Student: The target is a MIP18 family-like domain-containing protein from Chloroflexota, with this sequence: MSMAEMSDRERLIRESLREVVDPEIGLDVIALGLVEEVNFQDDQDQIEIKMLLTTPFCPYAPWMVQQVREKAAESEPGQGKTVEVEVLPKPWDPTMMEDPSLLGFGTGGW

The starting binder is an antibody Fv, numbered sequentially along each chain: VH: QVQLVQSGAEVKKPGASVKVSCKAFGYTFNGGTIHWVRQAPGQGLEWVGWIDANGTITKYAQKFQGRVTMTRDTSISTAYMELSRLRSDDTAVYYCARPLNPFGPDLSMVWGQGTMVTVSS VL: DIQMTQSPSSVSASVGDRVTIACRASQDIDNYLNWYQQRPGKAPQLLIYAASNLASGVPSRFSGSGSGTDFTLTINSLQPEDFATYYCQQTYDPSRTFGGGTKLEIK

In silico complex, binder last:
């Protein structure tokens, strides 16, 4: 999805989520491309966030999910909303990052 | 292969500060979190904190909050840990560590050789 | 910060013995727990990640088990190179707290 198709309220939530850093990698969840969808269920005062993990054994996964929930709820669009976060089974790939070159895409040996 | 080389041993008096450096060699990408762990003589490992890839976000263990500052200069692939208001019980070997494989689930780390900091009156 | 309690603090054993080391977390940490081996004068080395998975190059005589708050490292058929100190570490949140360590000594 391009930024030109994103609503202002979705953009504000995604900016808030830049405060959530993956401690192993040292990059935020938006830079890593971990946030797939931000859906607004206005009739239920609910925001649904669908996200990925970088590996099946991702350390801090429960902590990161809670951080995403909290930061979204603290954002302007999140005021008065219940935030639900779902971890998708879809595998993550480095090309989903905003800038894959930050990991030296394809080099390994970190 | 990445290698971490730390600054040399330090002897300090109580109340002073120490700044330990950790320089990375052998890779072109400067991302990844840098962790600091200490170990007093004959004692266990104690996590001190970490600093993120950009050097802007830190997390410190509660016992060090207010006394430790972690910084990094990515232009020279170097991280720093500064501990102030030193006490005799801060005497320890201080290690830096970073992830070996950012995609790996196992949290494998590359460790520096350690820096002995001795605090004595 | 999540507190990790290790027991015993030391154990004396012979080559060929089976040794069990325990680690308890102050809260449910699911399976987010690592085990490390540290030989004197050396940096720690990862043995087990995510409670039960052997790190690359670790002999099969090492095994880990547990979830929630109670975890165990087991060494089957102890070898001379296994005399070291062992640490658990939670990876549930960024505070990455270590247990107090268990020193394994040759009898």
């Amino acid at each position: 999805m391009s930024m030109a198709e994103m609503s202002d309220r979705e953009r504000l939530i995604r900016e808030s989520l830049r405060e959530v850093v993956d401690p192993e990698i040292g990059l935020d969840v938006i830079a890593l491309g971990l946030v797939e969808e931000v859906n607004f269920q206005d009739d239920q005062d609910q925001i649904e966030i669908k996200m990925l993990l970088t590996t099946p054994f991702c350390p801090y996964a429960p902590w990161m999910v809670q951080q995403v929930r909290e930061k979204a709820a603290e954002s302007e669009p999140g005021q008065g909303k219940t935030v639900e976060v779902e971890v998708l089974p879809k595998p993550w790939d480095p090309t989903m990052m905003e800038d894959p070159s930050l990991l030296g895409f394809g080099t390994g040996g970190w | 292969q990445v290698q971490l080389v730390q600054s040399g041993a330090e002897v300090k008096k109580p109340g002073a500060s120490v700044k330990v450096s950790c320089k990375a060699f052998g890779y072109t990408f400067n991302g990844g979190t840098i962790h600091w762990v200490r170990q007093a003589p004959g004692q266990g490992l104690e996590w001190v904190g970490w600093i993120d890839a950009n050097g802007t976000i830190t997390k410190y263990a509660q016992k060090f909050q207010g006394r430790v500052t972690m910084t990094r200069d990515t232009s020279i692939s170097t991280a720093y840990m500064e501990l102030s208001r030193l006490r005799s019980d801060d005497t320890a070997v201080y290690y830096c560590a970073r992830p070996l494989n950012p995609f790996g689930p196992d949290l494998s780390m590359v460790w520096g050789q350690g820096t002995m900091v001795t605090v004595s009156s | 910060d999540i507190q990790m309690t290790q027991s015993p603090s030391s154990v004396s054993a012979s080559v060929g013995d089976r040794v069990t080391i325990a680690c308890r977390a102050s809260q449910d940490i699911d399976n987010y727990l690592n085990w490390y081996q540290q030989r004197p004068g050396k940096a720690p080395q990862l043995l087990i990640y995510a409670a039960s998975n052997l790190a690359s190059g670790v002999p099969s005589r090492f095994s880990g088990s547990g979830s929630g708050t109670d975890f165990t490292l087991t060494i089957n058929s102890l070898q001379p190179e296994d005399f070291a100190t062992y640490y658990c570490q939670q990876t549930y949140d960024p505070s990455r707290t270590f247990g107090g360590g268990t020193k394994l000594e040759i009898k």

Where do they meet?

Tutor: The heavy chain covers a target loop containing Pro23, Glu24, Ile25 and Gly26, and reaches target Trp92, Leu103 and Trp110. The light chain lies against target loop residues Phe57, Pro59 and Tyr60, and the helix containing Pro62 and Trp63. All structures and binding effects here come from prediction, not from experiment.

Student: What happens on changing heavy-chain asparagine 101 to glycine, in CDR-H3?

Tutor: Computed binding goes down. Asn101 only grazes target Trp110, yet the variant cannot be placed reliably. Glycine may loosen the loop, but the contacts don't explain the loss. The starting design remains our baseline.

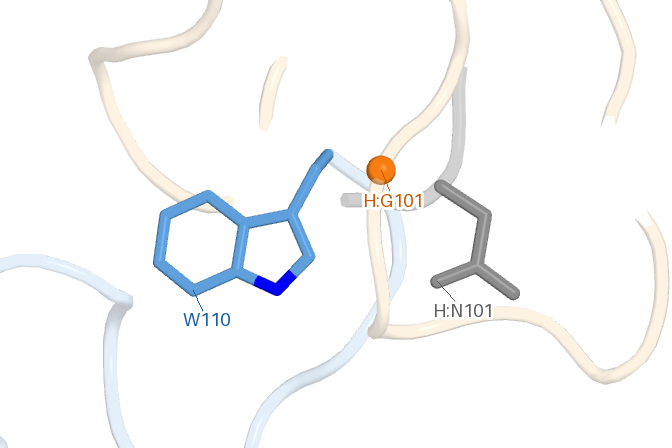
Heavy-chain asparagine 101 to glycine, overlaid on the earlier pose, with the old side chain gray, the new residue orange and target Trp110 blue. The close-ups each come from a single predicted structure, whose polar contacts are dashed; the text follows the consensus of the predictions, so the two can differ.

Student: How about heavy-chain aspartate 52 to threonine, in CDR-H2, with heavy-chain asparagine 101 to tyrosine?

Tutor: Predicted affinity is lower, so neither is kept. In the baseline, Asp52 rests against target Gly26. The variant's position is uncertain, and the two effects cannot be separated.

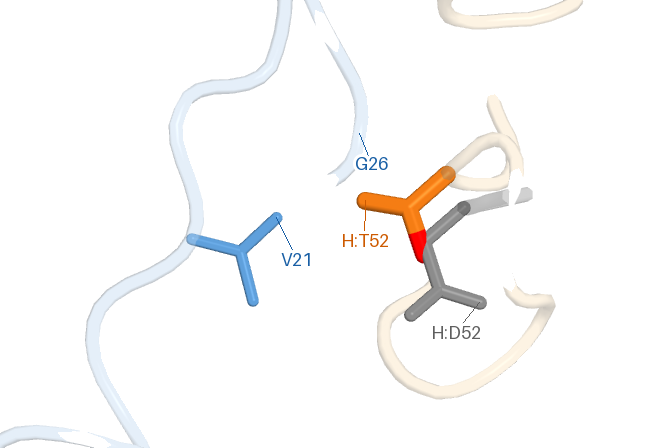
Heavy-chain aspartate 52 to threonine, overlaid on the earlier pose, with target Val21 and Gly26.

Student: And heavy-chain glycine 104 to asparagine, in CDR-H3?

Tutor: Computed binding goes up, and this becomes the baseline. Either residue merely brushes target Thr55, but the binder shifts. Heavy-chain Gly32 and Thr33 gain hydrogen bonds to target Glu24, while light-chain Arg96 loses its salt bridge to that glutamate. The benefit seems indirect, perhaps from a change in the loop's preferred shape.

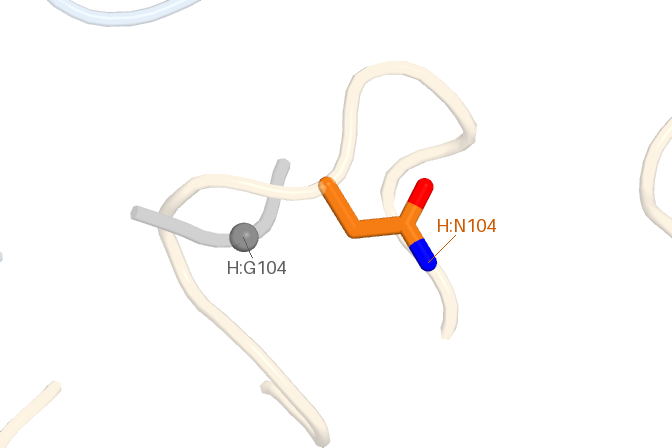
Heavy-chain glycine 104 to asparagine, with no target residue near enough to draw.

Student: What of heavy-chain threonine 33 to phenylalanine, in CDR-H1, plus light-chain threonine 91 to isoleucine, in CDR-L3?

Tutor: Predicted affinity is much lower, and the baseline stands. Heavy-chain Thr33 hydrogen-bonds to target Glu24 and Tyr60, while light-chain Thr91 touches target Pro59. Both changes remove a hydroxyl and add bulk. No dependable pose emerges, and this pair cannot show which change is responsible.

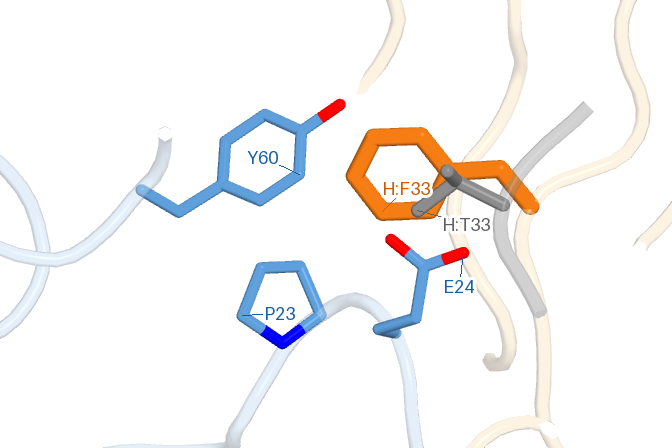
Heavy-chain threonine 33 to phenylalanine, with target Pro23, Glu24 and Tyr60.

Student: Suppose the change is heavy-chain threonine 33 to lysine?

Tutor: Computed binding goes down sharply, so threonine stays. A positive charge near target Glu24 sounds attractive, but the model finds no convincing arrangement. Lysine is probably too long for a spot where a short hydroxyl group reaches both target Glu24 and Tyr60.

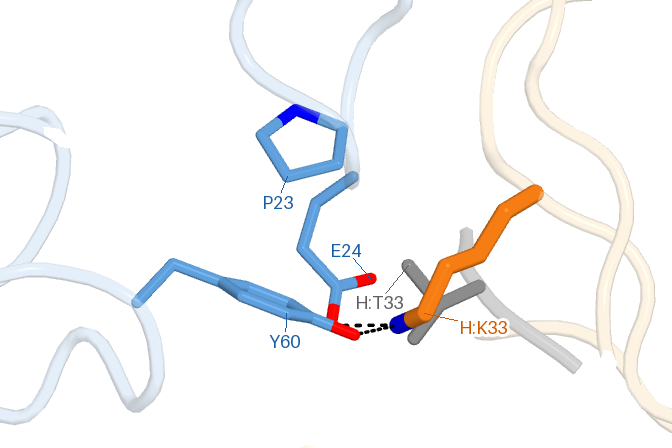
Heavy-chain threonine 33 to lysine, with target Pro23, Glu24 and Tyr60.

Student: What does heavy-chain proline 99 to arginine do, in CDR-H3?

Tutor: Predicted affinity is higher, and Arg99 joins the baseline. Proline hardly reaches target Glu24, whereas arginine forms a salt bridge with it. Giving that carboxylate a charged partner again plausibly outweighs the lost contacts of heavy-chain Phe103 with target Thr54 and light-chain Thr91 with target Pro59.

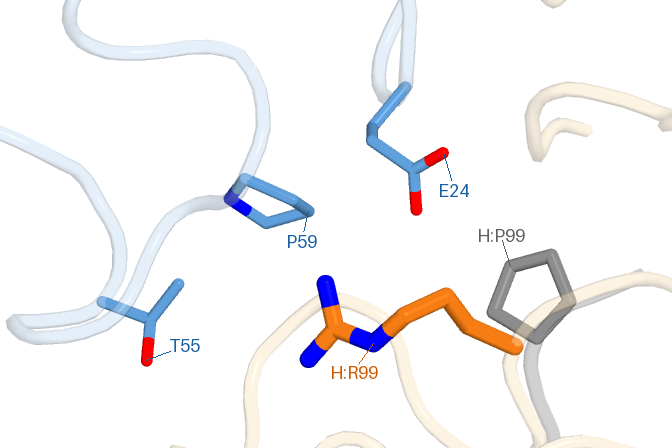
Heavy-chain proline 99 to arginine, with target Glu24, Thr55 and Pro59.

Student: And heavy-chain threonine 33 to histidine, together with heavy-chain proline 105 to threonine in CDR-H3?

Tutor: Computed binding goes down a long way, and both are dropped. Thr33 hydrogen-bonds to target Pro23, Glu24 and Tyr60, and Pro105 leans on target Pro56. With no trustworthy pose for the variant, crowding by histidine and a slacker loop are both only possibilities.

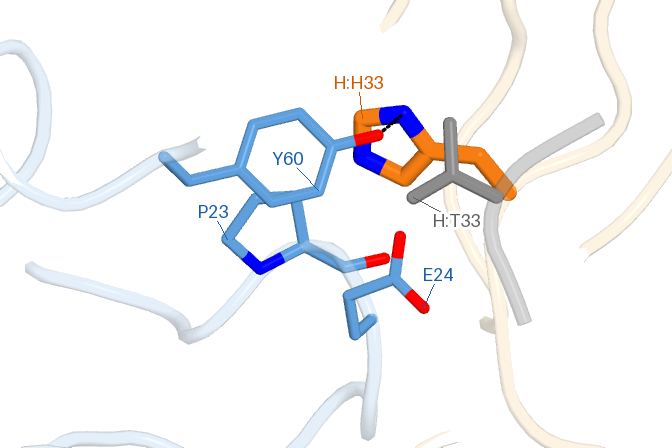
Heavy-chain threonine 33 to histidine, with target Pro23, Glu24 and Tyr60.

Student: How does heavy-chain aspartate 52 to tryptophan fare?

Tutor: Its predicted affinity is far lower, so aspartate remains. Asp52 sits against target Pro23 in this baseline. The variant has no settled placement, and the large indole may simply not fit beside that target loop.

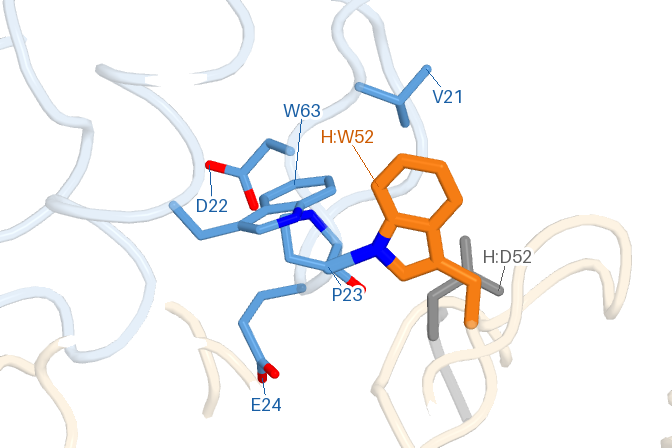
Heavy-chain aspartate 52 to tryptophan, with target Val21, Asp22, Pro23, Glu24 and Trp63.

Student: What about heavy-chain phenylalanine 103 to glutamine, in CDR-H3?

Tutor: Computed binding goes down steeply, and the change is discarded. The phenyl ring nestles among target Ile25, Trp92 and Leu103, whereas glutamine only skims that leucine. The binder also moves, and heavy-chain Thr33 loses its backbone hydrogen bond to target Glu24. A polar amide appears to be a poor match for this hydrophobic patch.

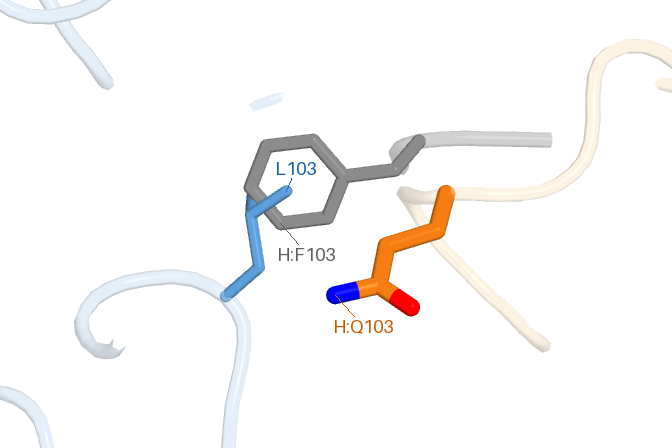
Heavy-chain phenylalanine 103 to glutamine, with the old binder overlaid on the new pose beside target Leu103.

Student: Take heavy-chain alanine 53 to glycine, in CDR-H2, with light-chain arginine 96 to leucine, in CDR-L3. What follows?

Tutor: Lower predicted affinity, so the baseline holds. The backbone hydrogen bond from heavy-chain residue 53 moves from target Pro23 to Gly26. Light-chain Leu96 still touches target Tyr60 but lacks arginine's hydrogen bond to the backbone of target Pro59. In the shifted complex, heavy-chain Gly32 and Thr33 also lose their hydrogen bonds to target Glu24. Either change could be the cause.

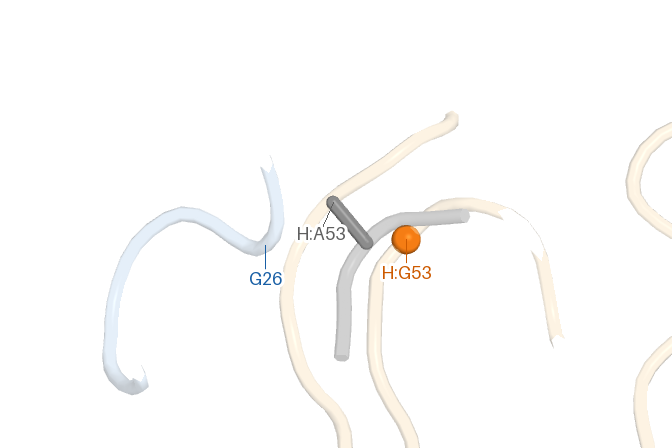
Heavy-chain alanine 53 to glycine, with the old binder overlaid on the new pose beside target Gly26.

Student: And heavy-chain threonine 33 to phenylalanine by itself?

Tutor: Computed binding goes down heavily, and threonine is retained. The complex is again unresolved, so phenylalanine is damaging without any light-chain change. Its ring cannot supply the hydroxyl's hydrogen bonds to target Glu24 and Tyr60, and probably crowds them.

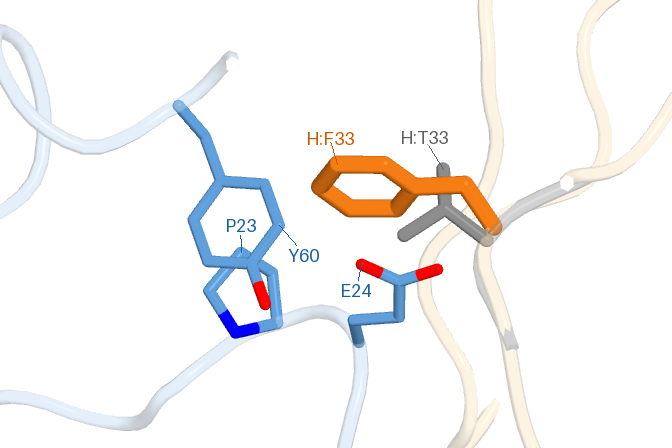
Heavy-chain threonine 33 to phenylalanine, beside target Pro23, Glu24 and Tyr60.

Student: What comes of heavy-chain phenylalanine 103 to tyrosine?

Tutor: Predicted affinity is lower, though less drastically than with glutamine, and phenylalanine stays. Tyrosine keeps contact with target Ile25 and Leu103 but loses target Trp92. The ring seems to preserve part of the fit, while the hydroxyl may be awkward in such nonpolar surroundings.

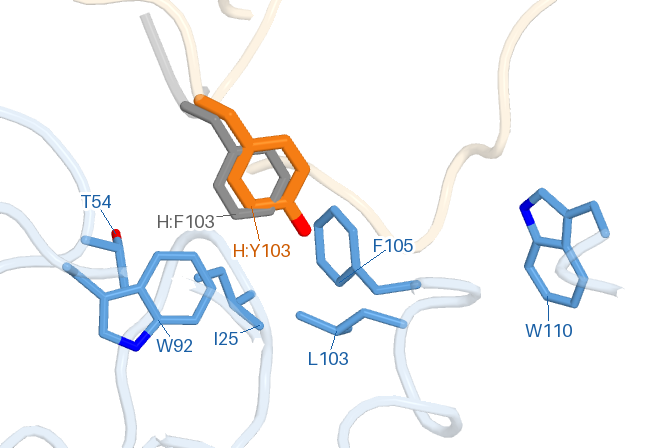
Heavy-chain phenylalanine 103 to tyrosine, with target Ile25, Thr54, Trp92, Leu103, Phe105 and Trp110.

Student: How about heavy-chain aspartate 52 to asparagine, with heavy-chain proline 102 to isoleucine in CDR-H3?

Tutor: Computed binding goes down, so neither carries forward. Asn52 still meets target Pro23, and Ile102 meets target Glu24 as proline does. Some packing is gained elsewhere, but heavy-chain Thr33 loses a hydrogen bond to target Glu24. That may account for the decline, though it cannot be assigned to either change.

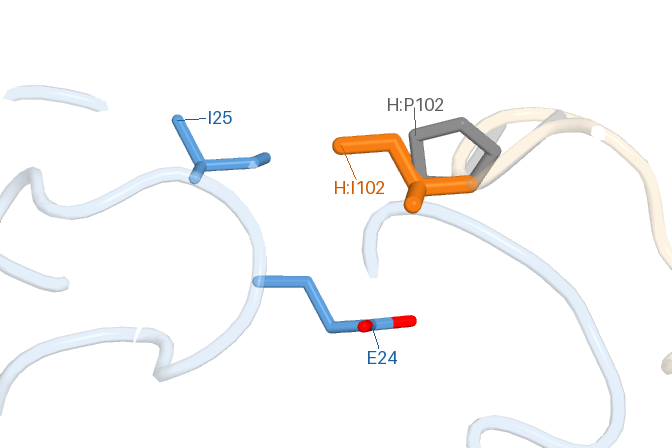
Heavy-chain proline 102 to isoleucine, with target Glu24 and Ile25.

Student: What if heavy-chain asparagine 101 to glycine comes with light-chain serine 95 to isoleucine, in CDR-L3?

Tutor: Predicted affinity is higher, and both enter the baseline. Neither position touches the target consistently, before or after. Heavy-chain Phe103 regains target Thr54, while heavy-chain Pro102 leaves target Glu24, suggesting a small loop adjustment. The same glycine is unfavorable in the starting design, so the difference could lie in light-chain Ile95 or in the changes adopted since. The contacts don't settle it.

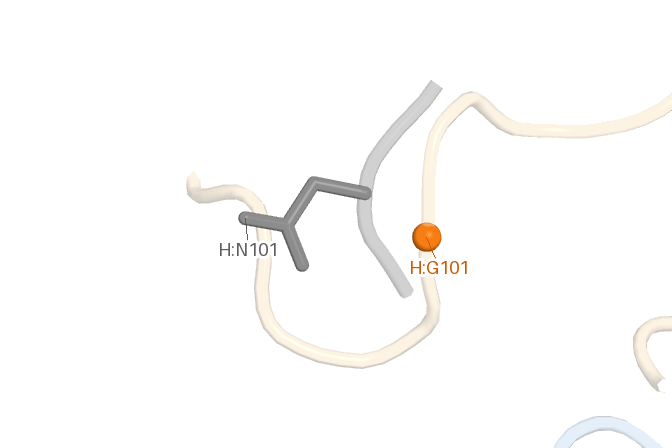
Heavy-chain asparagine 101 to glycine, with no target residue close enough to show.

Student: And heavy-chain glycine 32 to tryptophan, in CDR-H1, with heavy-chain phenylalanine 103 to tyrosine?

Tutor: Computed binding goes down greatly, leaving the baseline in place. The backbone hydrogen bond at heavy-chain position 32 switches from target Glu24 to Ile25. Tryptophan lies on target Ile25 and Leu103, while heavy-chain Tyr103 ends up against target Pro94 and Phe105. Heavy-chain Thr33 also loses its hydrogen bonds to target Glu24 as the binder shifts. The two rings may compete for one patch, but tryptophan's own effect is not isolated.

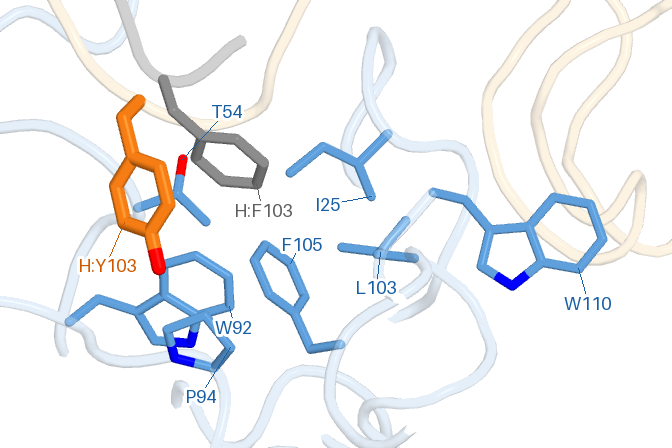
Heavy-chain phenylalanine 103 to tyrosine, with target residues including Ile25, Trp92, Pro94, Leu103 and Phe105.

Student: What does heavy-chain phenylalanine 29 to tyrosine do, in CDR-H1?

Tutor: Predicted affinity is about the same, and the baseline keeps phenylalanine. Either ring rests on target Trp110, so the extra hydroxyl seems tolerated here without adding anything.

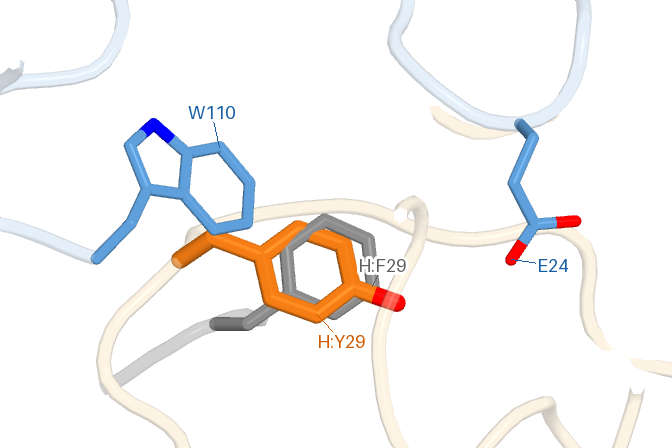
Heavy-chain phenylalanine 29 to tyrosine, with target Glu24 and Trp110.

Student: And heavy-chain isoleucine 57 to leucine, in CDR-H2?

Tutor: Computed binding is essentially unchanged, so isoleucine stays. Both similarly sized hydrophobic side chains contact target Trp63. Heavy-chain Lys59 loses its contact with that tryptophan, at no evident cost.

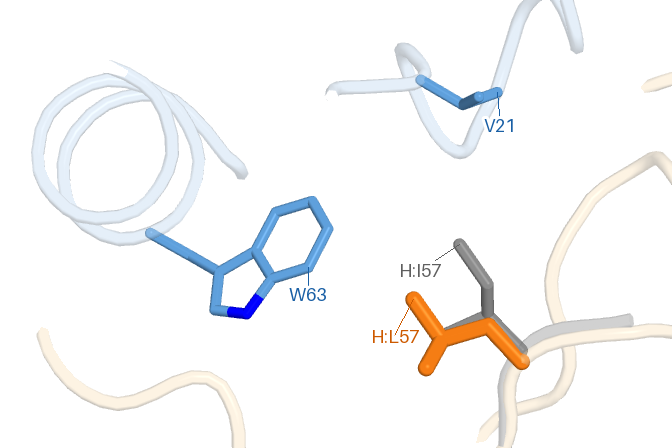
Heavy-chain isoleucine 57 to leucine, with target Val21 and Trp63.

Student: Which design is best overall?

Tutor: The one combining heavy-chain proline 99 to arginine, asparagine 101 to glycine and glycine 104 to asparagine with light-chain serine 95 to isoleucine. Its predicted affinity is far higher than the starting design's, and its interface is modelled with confidence. Its sequence is: VH: QVQLVQSGAEVKKPGASVKVSCKAFGYTFNGGTIHWVRQAPGQGLEWVGWIDANGTITKYAQKFQGRVTMTRDTSISTAYMELSRLRSDDTAVYYCARRLGPFNPDLSMVWGQGTMVTVSS VL: DIQMTQSPSSVSASVGDRVTIACRASQDIDNYLNWYQQRPGKAPQLLIYAASNLASGVPSRFSGSGSGTDFTLTINSLQPEDFATYYCQQTYDPIRTFGGGTKLEIK

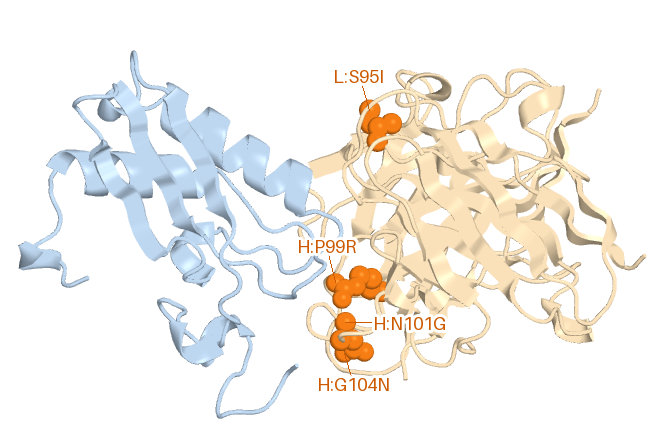
The whole final complex, with the target pale blue, the binder pale orange and side chains that differ from the start as orange spheres.

Student: So what does this target want from a binder?

Tutor: The predictions favor polar partners around target Glu24: a salt bridge from heavy-chain Arg99, a backbone hydrogen bond from heavy-chain Gly32, and the small hydroxyl-bearing side chain of heavy-chain Thr33. They also favor a nonpolar ring, heavy-chain Phe103, against target Ile25, Trp92 and Leu103.

Around that core, heavy-chain position 29 accepts phenylalanine or tyrosine against target Trp110, and heavy-chain position 57 accepts isoleucine or leucine against target Trp63. The light chain covers target Phe57 and Pro62, and its Arg96 hydrogen-bonds to the backbone of target Pro59. Heavy-chain Asn104, and heavy-chain Gly101 paired with light-chain Ile95, seem to help indirectly.

On the heavy chain, the predictions argue against long or bulky residues at 33, tryptophan at 52 and polar groups at 103. They also disfavor combinations that pull CDR-H1 out of its hydrogen bonds with target Glu24.